User: The target is a Marinococcus cytidine deaminase: MAIENELLERAKQAREQAYVPYSKFPVGAVFVGENGEWFEGCNIENSSYGLSNCAERTAVFSALRTGMRSGKMIAVIADTKGPVAPCGACRQVLSEFLPKDARIVLGNLQGDMKVTTMEELLPGAFGPEDL
The starting nanobody is: QVQLVESGGGLVQTGGSLRLSCAASGRTISNYDVGWFRQAPGKEREFVSSILAGLDPTFYANSVKGRFTISRDNAKNTVYLQMNSLKAEDTAVYYCAARRLYPIESKWGVEYDYWGQGTQVTVSS

Computed backbone of the complex, before any changes:
Amino acid sequence: MAIENELLERAKQAREQAYVPYSKFPVGAVFVGENGEWFEGCNIENSSYGLSNCAERTAVFSALRTGMRSGKMIAVIADTKGPVAPCGACRQVLSEFLPKDARIVLGNLQGDMKVTTMEELLPGAFGPEDL
Amino acid sequence: QVQLVESGGGLVQTGGSLRLSCAASGRTISNYDVGWFRQAPGKEREFVSSILAGLDPTFYANSVKGRFTISRDNAKNTVYLQMNSLKAEDTAVYYCAARRLYPIESKWGVEYDYWGQGTQVTVSS
């Protein structure tokens, strides 16, 4: 069994805990940290939409609170026609903690997936090295 | 096209160690995901461990986690599986397999394209 399927299944389980009363669009994610640990996330909405957190950021922040500062992969899943696409803000946040050759696994609930890299997800991303 | 040759199998007592090698030729292995799989008599082939191209993230089946370690040596164009604390249930033919990393859309996973011939590991009590 390919590891991408295990990551997406774990992300699907995390998706079940999403707090999405406004969009009704639950998303799940799993961030694989630099030490190989898996951190789950789901989106947590707020009535002030700018204060909402996506599944990807929730997963990354769960890793960061342990002292971790980098990861190797992230998997994201939602109920979409094709593999889910992270929004631009989430791509920017991911780019700070995932190196350009980190693997990105995007899926839907019907078994469709896209496997790509952080570089392809946000080409030429602005990062700390640009400051 | 990449060709894979496994070596390092053999007979070992319970609790012992072996290191399997997956030597690649034809292409550099650094751009490939490499996985170890095993098949015991009468059972389906099962995943053991993998190391993915790029950042070399590693993954292990629950049955081997903490006992087996996968690694990549790009200078020798070889992937290793260090197997410690071997148990009778680890007895199987071990295969290495490779796939090329590239952006891809697929249904139900990404398959491995290149397979070695296998090496026998036998753990006796």
How does it sit?

Reply: All structures and outcomes here are computed predictions, with no binding measured. Numbering runs sequentially along each chain, not by an antibody scheme.

The binder's CDR2 residues L52, L55, P57 and F59 cover a patch including target I3, W38, K72 and M73. Its CDR3 runs along target G111 to V115, pairing backbone to backbone. Binder D33, R99 and K107 form salt bridges with target R103, E4 and D112, respectively.

User: Would S106T be preferred over the starting design?

Reply: Yes, it is predicted to bind better and becomes the parent sequence. This CDR3 residue keeps its backbone hydrogen bond to target M113 and now also packs against it. Threonine's extra methyl probably supplies that contact, and its branched shape suits an extended strand.

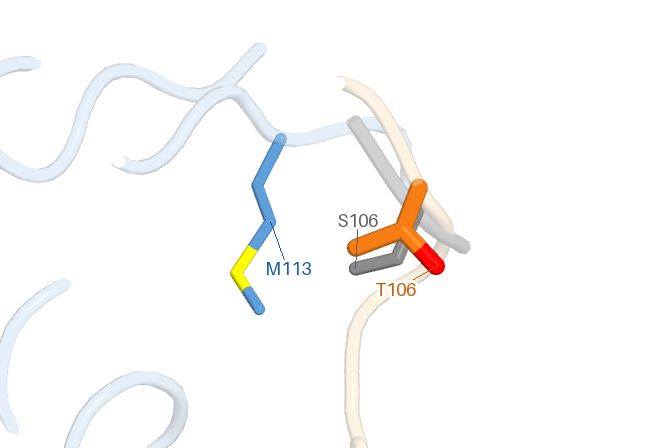
S106T beside target M113, with the old side chain gray, the new one orange and target residues blue. Dashes in these pictures mark polar contacts in a single prediction; the text counts only contacts that most of the models share.

User: Does Y102M give the target a stronger partner?

Reply: No, an equivalent one is predicted, so the parent sequence stays. Either side chain at this CDR3 position only grazes target V115, which suggests little is at stake.

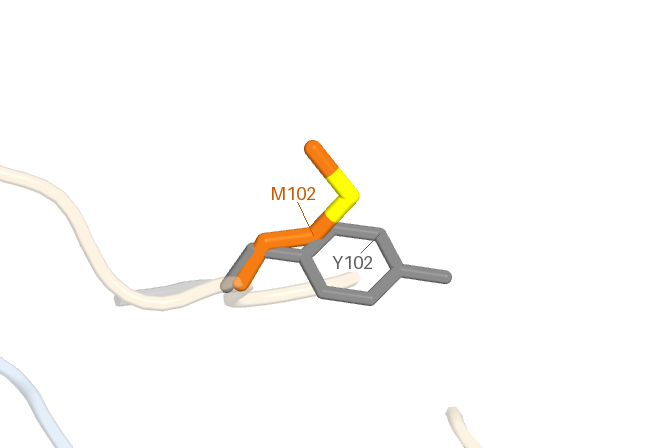
Y102M, with no target residue near enough to draw.

User: Is G54S expected to keep, gain or lose binding?

Reply: It is expected to gain binding and is carried forward. The CDR2 glycine hardly reaches target D101, whereas serine hydrogen-bonds to that residue's backbone. A small hydroxyl seems well suited to this loop's exposed backbone.

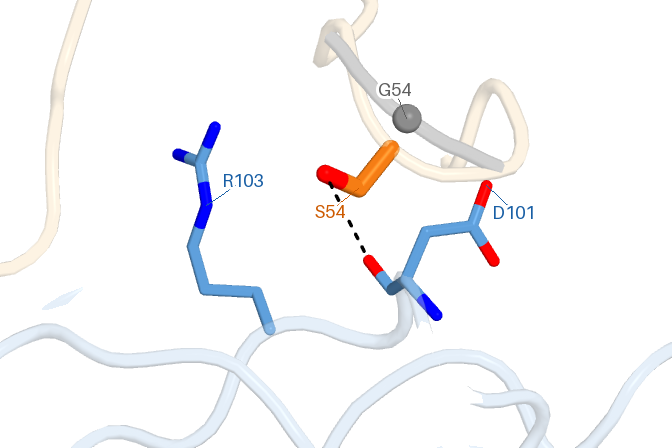
G54S with target D101 and R103.

User: How does L55N rate as a mutation?

Reply: Harmful, the prediction says, so leucine stays. In CDR2 it packs against target K72, P99, D101 and A102, with a backbone hydrogen bond to K72. Asparagine also bonds to K72 but loses D101 and A102, although binder S54 picks up packing on D101. The polar amide probably fills this site less well.

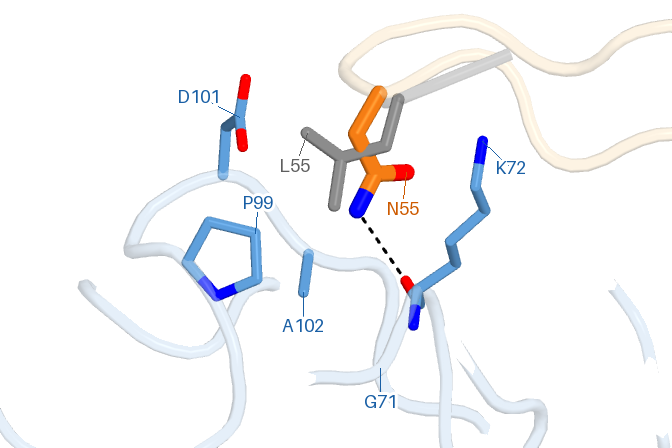
L55N with target G71, K72, P99, D101 and A102.

User: What is the net effect of D33Y/L55I/D56E?

Reply: A large predicted loss, and the parent sequence stands. No reliable pose emerges, so the new contacts are unknown. The mutations remove CDR1's salt bridge to target R103, reshape the well-packed binder L55 and lengthen binder D56, which only brushes target K72. This step cannot separate their effects.

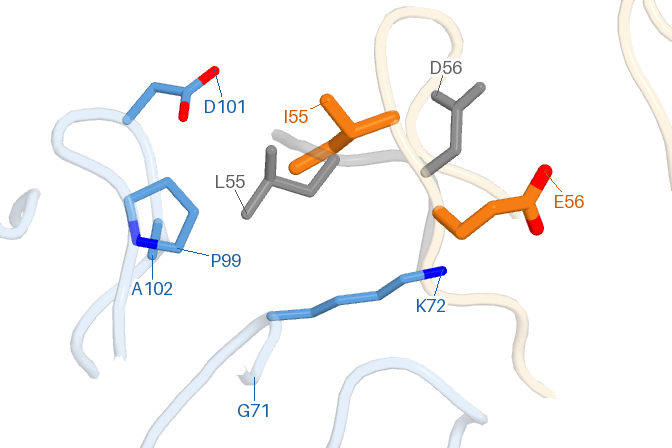
L55I/D56E laid onto the earlier pose, with target G71, K72, P99, D101 and A102.

User: Would P103I be preferred over the parent sequence?

Reply: Yes, it is modelled to bind better and is adopted. The CDR3 proline rests on target T116 and E120, while isoleucine here retains only E120. Binder W108 and V110 also lose packing on target M113, so the contacts do not explain the gain.

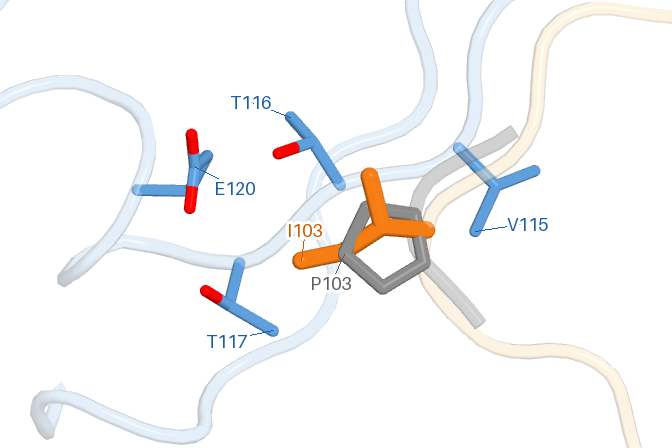
P103I with target V115, T116, T117 and E120.

User: Does R99S make a stronger partner?

Reply: No, a far weaker one is predicted, with no dependable pose, so arginine stays. This CDR3 residue lies near the like-charged target R103, but it also forms a salt bridge with target E4. Serine is short and neutral, and losing that bridge plausibly outweighs any relief from repulsion.

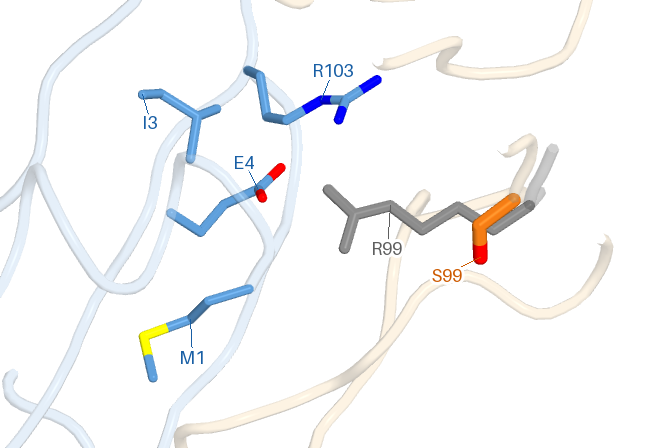
R99S with target M1, I3, E4 and R103.

User: Should L101I/Y102E/V110L keep, gain or lose binding?

Reply: It is predicted to gain, and all three CDR3 mutations join the parent sequence. Binder I101 packs on target R103 and V115 as leucine does, but without the backbone hydrogen bond to R103. Binder E102 remains marginal. The longer L110 settles against target M113, which valine only skims. Binder W108 also regains M113, and binder E105 meets target P83. Better nonpolar packing may be responsible, but no single mutation can be credited.

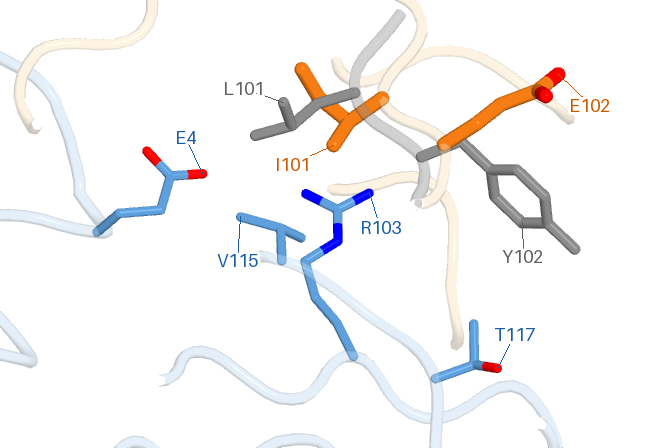
L101I/Y102E with target E4, R103, V115 and T117.

User: How does D33Y/K107Q/W108P rate?

Reply: Very harmful in the prediction, with no trustworthy pose, so it is dropped. It removes the salt bridges to target R103 and D112, along with a tryptophan that packs on target N5, L8, I77 and G111 to M113. Proline also lacks a backbone NH for strand pairing. Any of these could contribute.

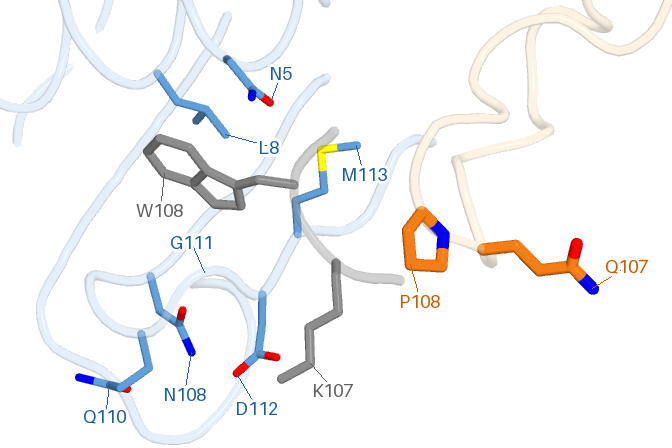
K107Q/W108P laid onto the earlier pose, with target N5, L8, N108 and Q110 to M113.

User: What is the net effect of W108Y?

Reply: A predicted net loss, so tryptophan stays. Its broad packing and its hydrogen bonds to target G111 and D112 vanish, and tyrosine finds no lasting contact. Binder K107 and L110 gain contacts with target Q110 and E4, while binder E105 and G109 lose theirs with target P83 and N5. The smaller ring apparently cannot anchor this part of CDR3.

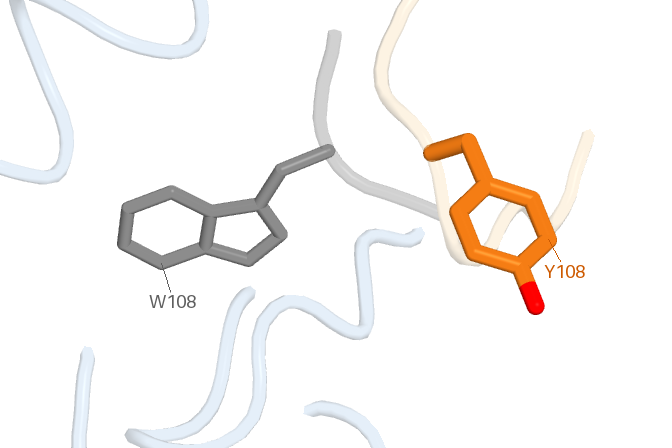
W108Y with the old binder laid onto the new pose and no target residue near enough to draw.

User: Would L52F be preferred?

Reply: No, the parent sequence is predicted to bind far better and is kept. Both side chains touch target I3, M73 and R103. With phenylalanine, however, binder L55 loses its hold on target K72, and binder S54 bonds to target D101's side chain instead of its backbone. The bulkier ring may push CDR2 out of place.

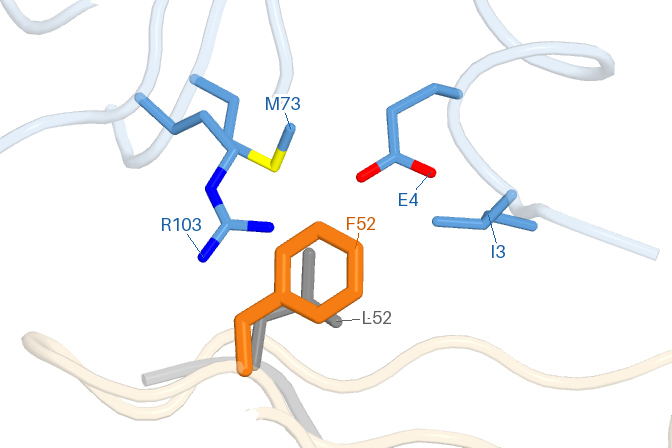
L52F with target I3, E4, M73 and R103.

User: Does D33S give the target a stronger partner?

Reply: No, a much weaker one is computed, without a reliable pose, so aspartate stays. Changing this CDR1 residue alone is enough to unsettle the complex. Its salt bridge with target R103 seems to matter more than repulsion from nearby target E4, which fits both poor results involving D33Y.

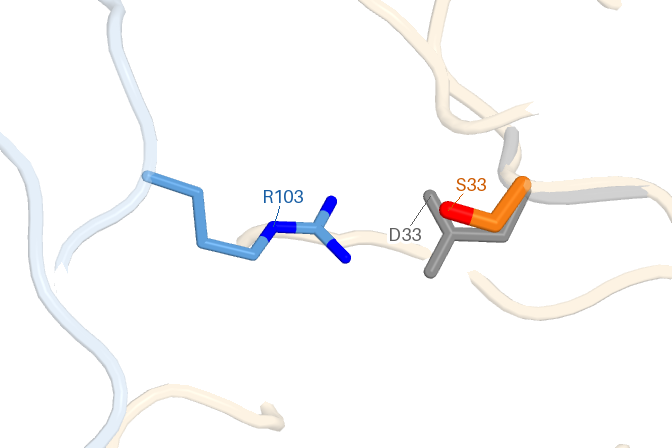
D33S laid onto the earlier pose, with target R103.

User: Is R99P/W108E/G109N expected to keep, gain or lose binding?

Reply: It is expected to lose heavily and is set aside, with no credible pose. CDR3 gives up its bridge to target E4, trades its large ring for a charge, and replaces the glycine whose backbone bonds to target N5. Earlier steps make the first two suspect, but the blame cannot be divided.

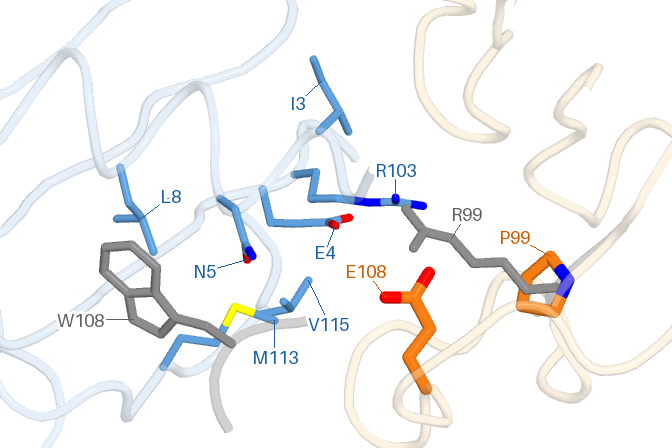
R99P/W108E laid onto the earlier pose, with target I3, E4, N5, L8, R103, M113 and V115.

User: How does L52N rate?

Reply: Very harmful by prediction, so leucine remains. The binder adopts a different pose, where asparagine bonds to the backbone of target G67 instead of packing on target I3, M73 and R103. Together with L52F, this suggests the site needs both leucine's size and its nonpolar character.

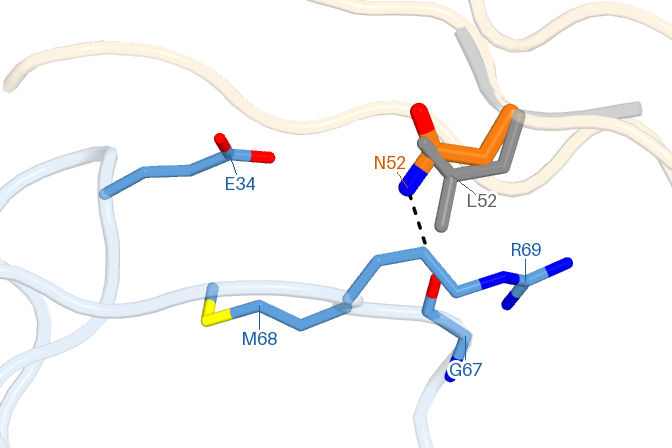
L52N with the old binder laid onto the new pose, near target E34, G67, M68 and R69.

User: What is the net effect of G109S?

Reply: A predicted loss, so glycine stays. Its backbone hydrogen bond to target N5 gives way to a glancing contact, and binder E105 leaves target P83. CDR3 may need glycine's flexibility or small size here.

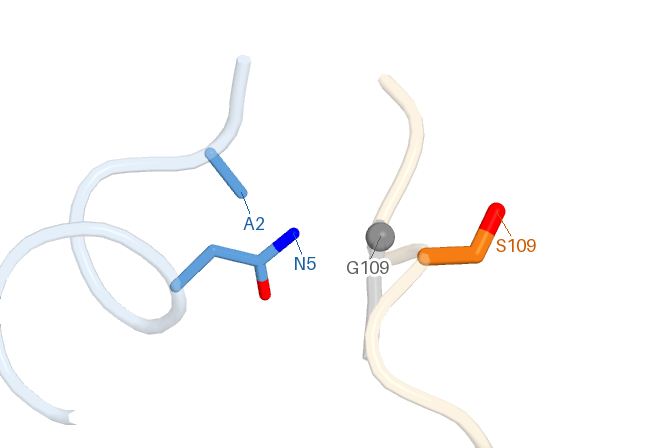
G109S with target A2 and N5.

User: Which design is best overall, and what does this target want?

Reply: The best carries G54S/L101I/Y102E/P103I/S106T/V110L. It has a confident pose and is predicted to bind far better than the start: QVQLVESGGGLVQTGGSLRLSCAASGRTISNYDVGWFRQAPGKEREFVSSILASLDPTFYANSVKGRFTISRDNAKNTVYLQMNSLKAEDTAVYYCAARRIEIIETKWGLEYDYWGQGTQVTVSS

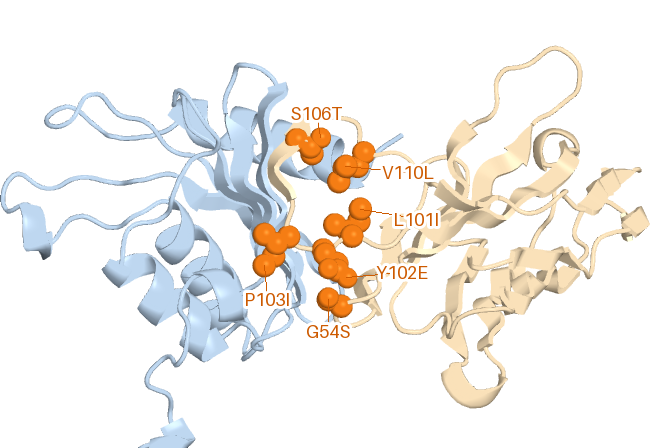
The final complex, with the target pale blue, the binder pale orange and the changed side chains as orange spheres.

The predictions favor keeping the binder's charged anchors, D33 against target R103 and R99 against target E4. In CDR2 they favor leucines at 52 and 55, with a small hydroxyl at 54 reaching target D101's backbone.

In CDR3 they favor backbone pairing along target G111 to V115, tryptophan at 108, glycine at 109 and isoleucine at 103. Packing on target M113 appears useful, through threonine at 106 and possibly leucine at 110. Binder position 102 seems tolerant.

They disfavor neutralizing either anchor, putting polar residues in place of the CDR2 leucines, enlarging binder L52, shrinking W108 or adding a side chain at G109.